# A minibinder against a response regulator receiver domain

Our target was the receiver domain of a response regulator from a Bacteroidota two-component system. Its binding site combined a largely hydrophobic helical surface with neighbouring loops, and the 70-residue minibinder faced it with two helices.

The target sequence: MELQDFKQLRVWIIDDDLVSLFAARYGIEQLGKPYTVLDFDSAEVALKILHDSLEGAEELPDIILLDLVMPKMDGWEFLEKFEELPMHVKKTDIYILSAFLSTKERQRAKQHSEVKGYFDKPISKRALGRIFGEKENAI

The starting binder: DSIPEKIILFQKEIVIREEAIEKYSRLVAESPEPPGSPRVQDDKKHVSSGQAWVALLELLIEPLERELAQ

Co-folded model of the target and the binder:
Amino acid sequence: MELQDFKQLRVWIIDDDLVSLFAARYGIEQLGKPYTVLDFDSAEVALKILHDSLEGAEELPDIILLDLVMPKMDGWEFLEKFEELPMHVKKTDIYILSAFLSTKERQRAKQHSEVKGYFDKPISKRALGRIFGEKENAI
Amino acid sequence: DSIPEKIILFQKEIVIREEAIEKYSRLVAESPEPPGSPRVQDDKKHVSSGQAWVALLELLIEPLERELAQ
Repeated sequence: MELQDFKQLRVWIIDDDLVSLFAARYGIEQLGKPYTVLDFDSAEVALKILHDSLEGAEELPDIILLDLVMPKMDGWEFLEKFEELPMHVKKTDIYILSAFLSTKERQRAKQHSEVKGYFDKPISKRALGRIFGEKENAI
Repeated sequence: DSIPEKIILFQKEIVIREEAIEKYSRLVAESPEPPGSPRVQDDKKHVSSGQAWVALLELLIEPLERELAQ
């Protein structure tokens, strides 16, 4: 029996708002799984680390929780740059988090195949459970 | 951030969210529009969102206060 053979998923939270970062981390930790969680308060920094980590698939995220409104590089610019990366080694699923996600933003998000869903902040424990459960089942 | 600094950060956010809850609750109560109108529904979403934030922030504070009391 392989009770401890579930995947140790890596999740990144990209959001310039510290309270949002703490809230999302708290929700993930309440799932009770040994997930690796990295916080980024800058989309540019997260993108640079992604670029520098392409050689080591184990360091790449399985899931990114991405805020849209951030200074300098916003979430849409991050998505465009992310799509330019050669992420063939590991499939990363992106979920957009927003204060109130408009119909226009939902339509725009559908243009990005790596975006698997979108949620209003604060993201619920139930929503996080679905995100991680679906990823565990797909891998 | 230290534990006291995190608690202060979350408490300040609660105040902000409680002020927003009050503002939008008043807008809903005083609205001349029907309850199902898009504006009233948007205002109600701001209320429920603020309530969710306050509840979550209180959960974030609880273990920090417990640790600080040690």

On the target's helical side lay L18, V19, S20, F22, A23 and Y26. Next came D120, K121 and P122, along with K125, and then a loop bearing A99, F100 and L101, with R106 nearby. All the structures and shifts in binding you will meet were computed, and none was measured. Each variant was built from the running best and compared with it.

## The centre of the site and the edge at Y26

Let us begin with K6W, A52V and W53L, made together. Predicted affinity fell sharply. In the starting binder, K6 on the first helix lay against target F22. On the second helix, A52 met target P122, and W53 nestled among target V19, A23, K121 and P122. The variant could not be placed reliably on the target, and we cannot divide the blame among its changes.

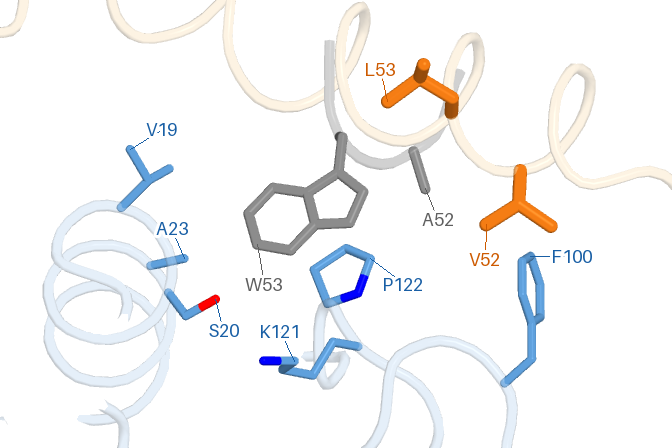
W53L and A52V, laid onto the earlier pose, with old side chains gray, new ones orange, and target residues including V19, A23 and P122 blue. Dashes in these pictures mark polar contacts in a single prediction; the text counts only contacts that most of the models share.

W53A, on its own, was strongly disfavored by the calculation. Again no dependable binding arrangement emerged. Tryptophan had spanned the gap between the target's helix and its K121–P122 loop, and alanine's methyl group presumably left that space empty.

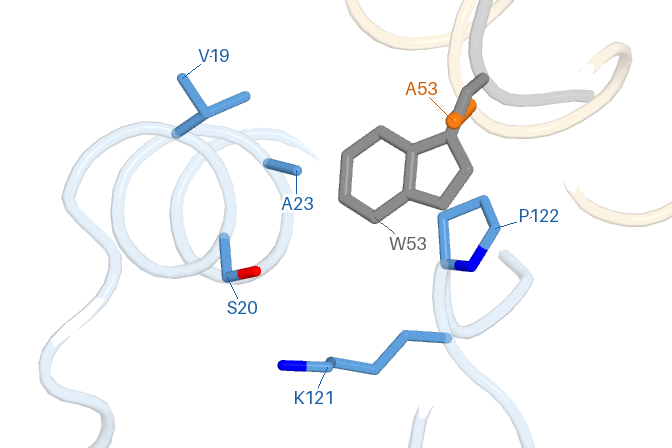
W53A, laid onto the earlier pose, beside target V19, S20, A23, K121 and P122.

Further along the second helix came L60M, and predicted affinity rose greatly. Leucine had reached only target Y26, whereas methionine reached F22 and A23 as well, although binder L56 lost its contact with target A23. The longer, unbranched side chain probably fitted better between the aromatic rings. This variant became the running best.

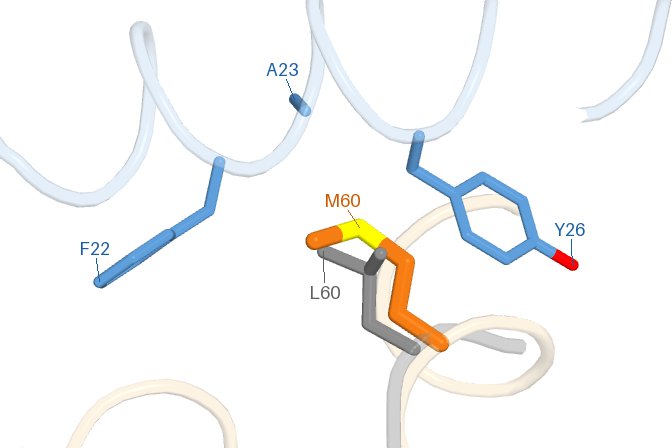
L60M with target F22, A23 and Y26.

Back at the centre, W53Q was predicted to be severely damaging. In the running best, the tryptophan supplemented its packing with a hydrogen bond to the backbone of target K121. Glutamine can donate such a bond too, yet it yielded no trustworthy complex, which suggests that a donor could not stand in for the broad ring.

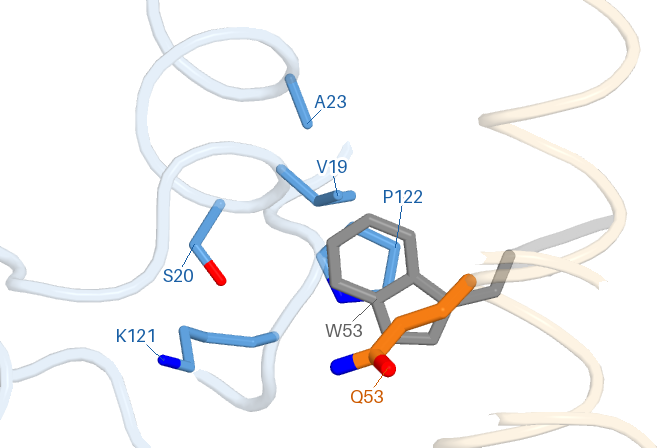
W53Q with target V19, S20, A23, K121 and P122.

The calculation favored the next change, L59E. Leucine at this second-helix position had only grazed target Y26, while glutamate lay against it and formed a hydrogen bond. Tyrosine offers a hydroxyl as well as a ring, and glutamate seems to have used both. Binder S49 lost contact with target F100, but L59E joined L60M in the running best.

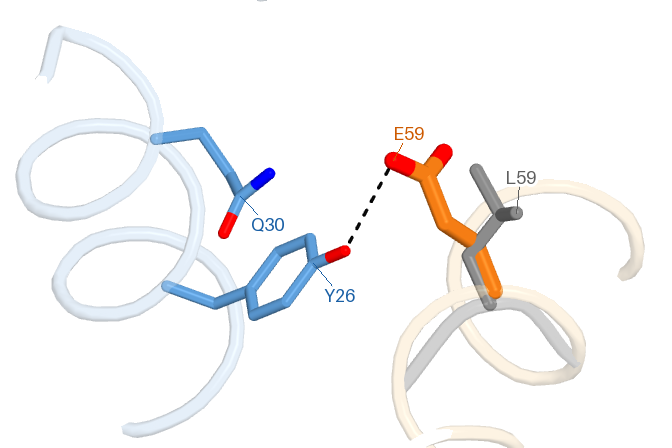
L59E with target Y26 and Q30.

With F10I, A52V and L56K combined, predicted affinity fell steeply. Binder F10 had rested on target F22, and isoleucine made no lasting contact. Binder L56 had by now been touching target A23, Y26 and P122, whereas lysine merely brushed Y26. Valine kept alanine's contact with target P122. The missing ring and a charge in nonpolar surroundings were both plausible causes, but neither was tested alone.

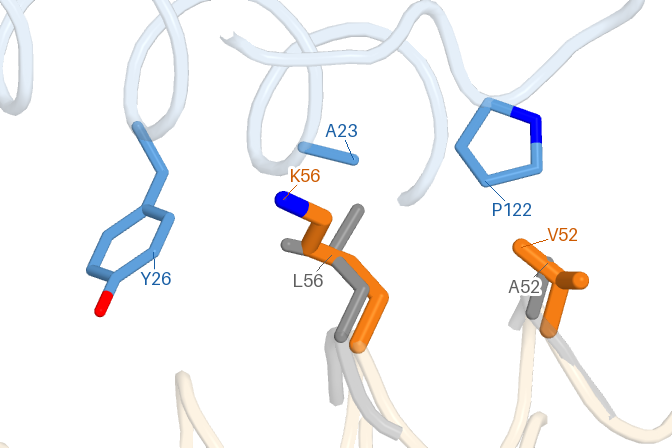
L56K and A52V with target A23, Y26 and P122.

M60V was computed to be highly unfavorable. Valine still met target F22 and Y26 but no longer reached A23. Meanwhile binder L9 lost target F22, and binder F10 gained target V19. Notice that leucine had missed A23 too, so methionine's reach may have been what set it apart from both branched residues.

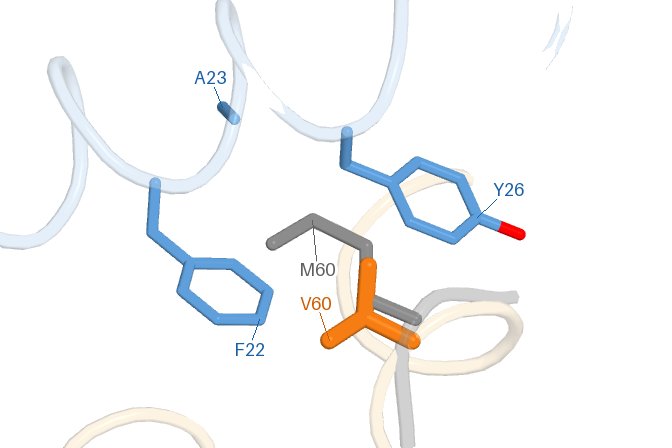
M60V with target F22, A23 and Y26.

## The loop around target F100

Now consider K6R, K45Y and E59I, which together were heavily disfavored by the calculation. Arginine preserved the contact with target F22. On the second helix, tyrosine kept lysine's contact with target F100 and added hydrogen bonds to target D120 and the A99 backbone. However, isoleucine could not keep glutamate's hydrogen bond to target Y26, and binder H46 lost target F100. Those losses may have mattered. In any case, new hydrogen bonds did not guarantee a better prediction.

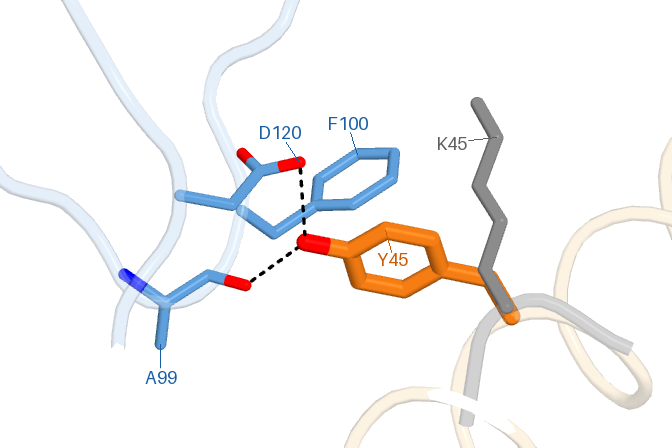
K45Y with target A99, F100 and D120.

D1M, R17Q and S49I were jointly predicted to be advantageous. At the binder's N-terminus, aspartate had skimmed target L18 and F22, and methionine settled against F22. On the second helix, serine had been only marginally in touch with target K121 and P122, whereas isoleucine leaned on F100 and D120. Binder position 17 had no regular partner before or after.

Elsewhere, binder D42 gained target F100, and binder K45 and W53 made hydrogen bonds to the backbones of target L101 and K121, respectively, the latter a bond that came and went between models. Extra nonpolar surface beside the target's phenylalanines was a likely benefit, though no single change can take the credit. All three entered the running best.

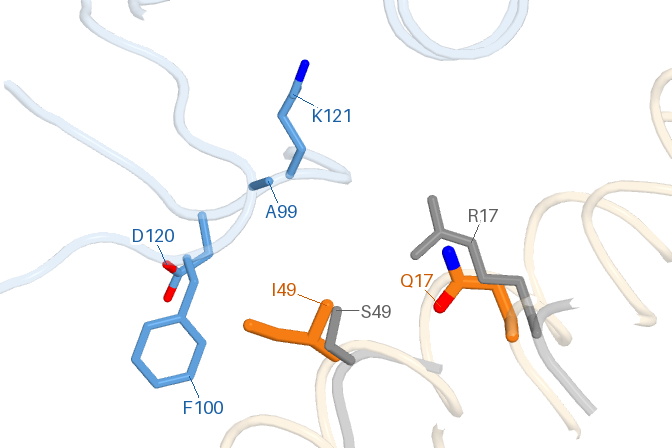
S49I and R17Q, with target A99, F100, D120 and K121.

## The helical face around target V19 and A23

What about another aromatic residue at the centre? With W53F, predicted affinity fell. Phenylalanine retained target K121 and P122 but gave up V19, A23 and the backbone hydrogen bond. Binder K45 also lost its bond to target L101, and binder I49 its contact with target F100. The penalty was milder than with alanine or glutamine, as though the smaller ring did part of tryptophan's job.

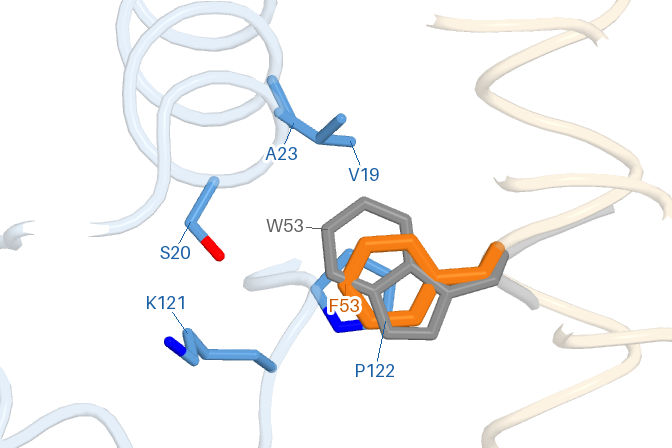
W53F with target V19, S20, A23, K121 and P122.

On the first helix, L9I was predicted to be tolerated, with no clear gain. Leucine had touched target V19 and F22, while isoleucine touched L18 and V19, and binder F10 picked up target V19. This looked like an even trade of hydrophobic contacts, and the running best kept leucine.

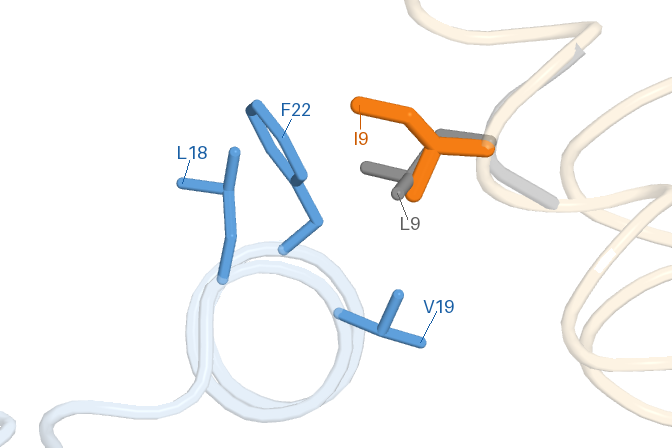
L9I with target L18, V19 and F22.

M60K was computed to be very unfavorable. Where methionine had fitted against target F22, A23 and Y26, lysine gave no credible bound structure. It has the length, but its charged tip was probably too costly to bury there.

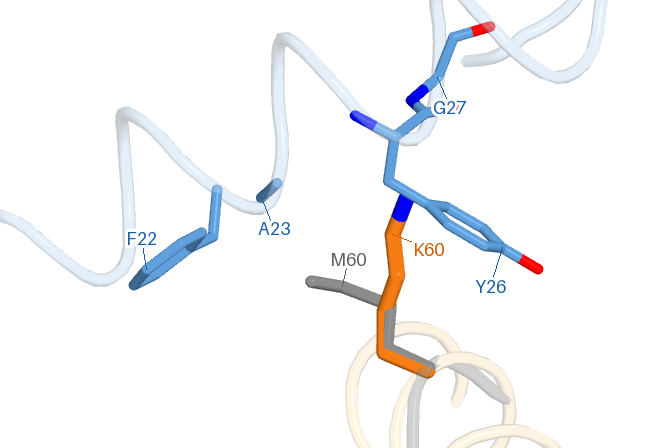
M60K, laid onto the earlier pose, beside target F22, A23, Y26 and G27.

## The rim of the interface and beyond

The calculation disfavored the combination of F10V, D42P and H46F. Valine lost the contact that binder F10 had made with target F22. On the second helix, proline scarcely reached target F100, which aspartate had contacted, while phenylalanine met that ring as histidine had. Binder I49 also lost target F100, and binder W53 lost target V19. Shrinking position 10 or constraining the helix with proline could have contributed, but the effects were not separated.

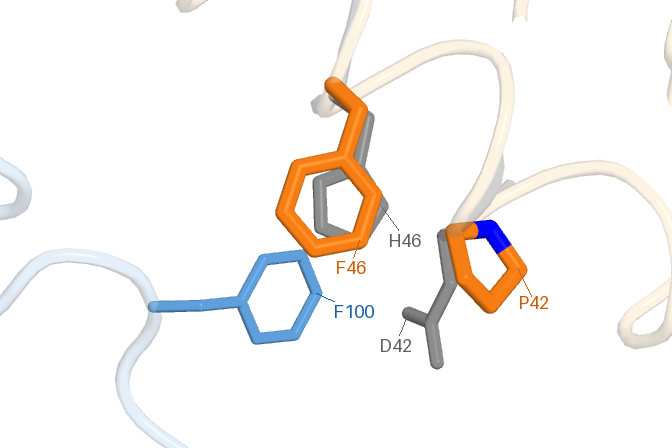
H46F and D42P with target F100.

D42E left predicted affinity essentially level. Both acidic side chains lay against target F100, so the extra methylene apparently added little. Aspartate stayed.

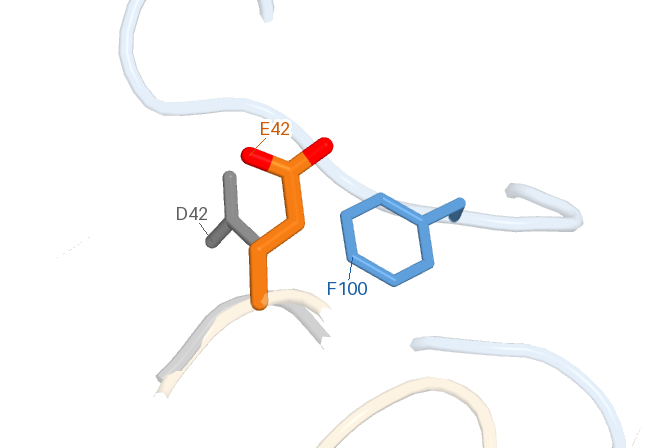
D42E with target F100.

When D42E was combined with P63S and R66K, the result was computed to be neutral. Glutamate again met target F100. Near the end of the second helix, serine just skimmed target Y26, where proline had made no persistent contact, and position 66 had no steady partner as either residue. None of these changes was kept.

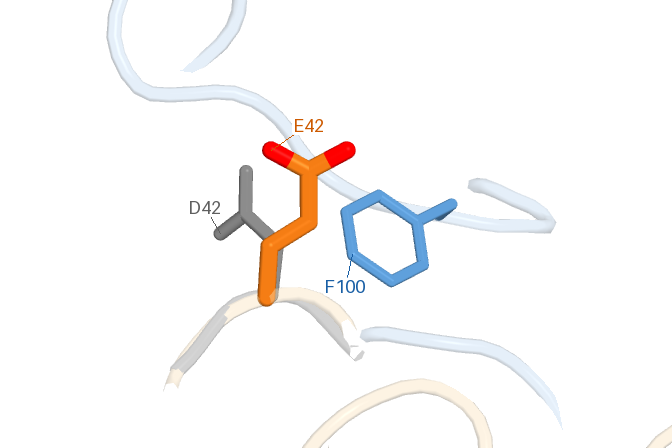
D42E, in the combined variant, with target F100.

E13D, on the first helix, was predicted to be tolerated, without advantage. The shorter aspartate still touched target V19, which suggests that the exact length mattered little. The running best retained glutamate.

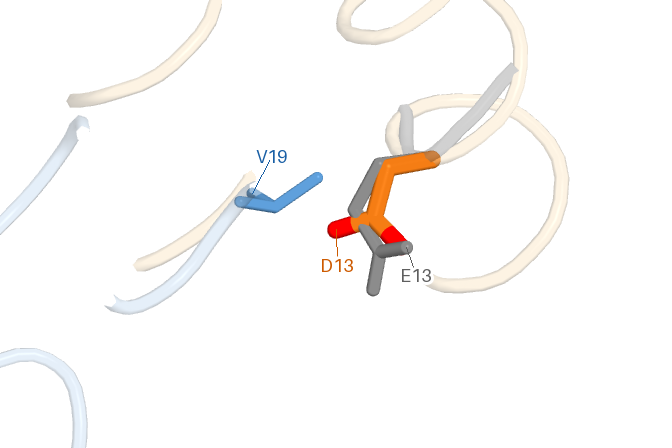
E13D with target V19.

In the loop between the binder's helices, S31A made no appreciable difference to predicted affinity. Neither serine nor alanine engaged the target consistently, and the change was set aside.

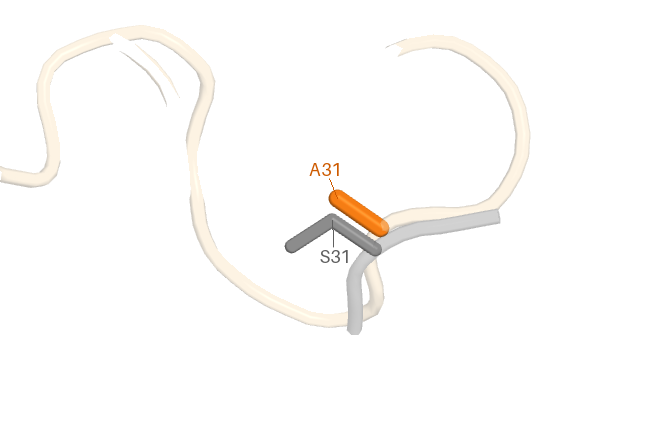
S31A, with no target residue near enough to be drawn.

V28I, on the first helix, was neither favored nor disfavored by the calculation. Both residues lay away from the target, so the added carbon presumably had nothing to offer the interface. Valine remained.

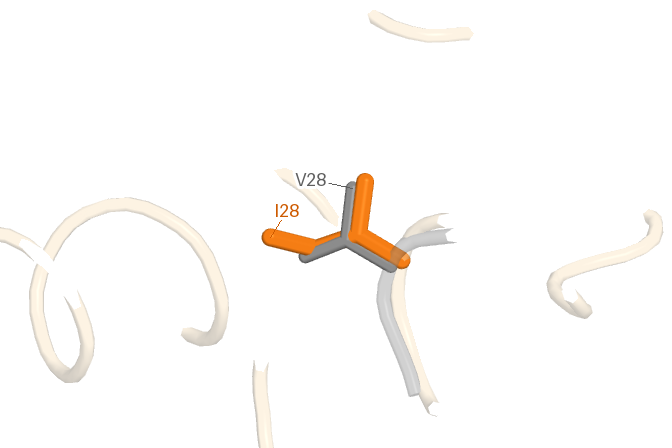
V28I, with no target residue within drawing range.

## The interface as a whole

The best design overall carried D1M, R17Q, S49I, L59E and L60M. Its predicted affinity was far above that of the starting binder, and its interface was modelled with confidence.

Its sequence: MSIPEKIILFQKEIVIQEEAIEKYSRLVAESPEPPGSPRVQDDKKHVSIGQAWVALLEEMIEPLERELAQ

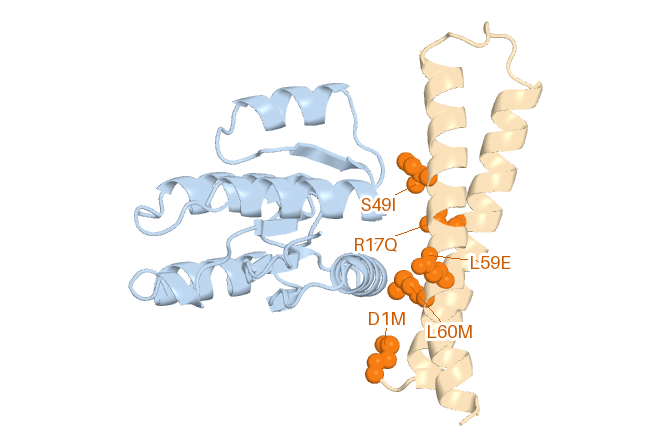
The whole final complex, with the target pale blue, the binder pale orange, and side chains that differ from the start as orange spheres.

So what did this target want? The clearest preferences lay on the binder's second helix. The predictions favored tryptophan at 53, bridging the target's helix and loop and bonding to the K121 backbone. They favored methionine at 60, long and nonpolar, reaching target A23 beside F22 and Y26. At 59 they favored glutamate, which bonded to target Y26 and, in the final model, formed a salt bridge with target K125.

The evidence for the surrounding positions came mostly from combined changes and was less certain. It pointed to an aromatic ring at binder position 10 and methionine at 1 against target F22, leucine at 56 in the centre, and isoleucine at 49 against target F100. Binder K45 and H46 also flanked that ring, and K45 paired with target D120 despite lying near the like charge of target R106.

The things to avoid, according to the predictions, were a smaller side chain at binder position 53, a branched or charged one at 60 and, more tentatively, a charge at 56 or loss of the ring at 10. Conservative changes at 9, 13 and 42, or away from the interface, were predicted to be tolerated but brought no gain.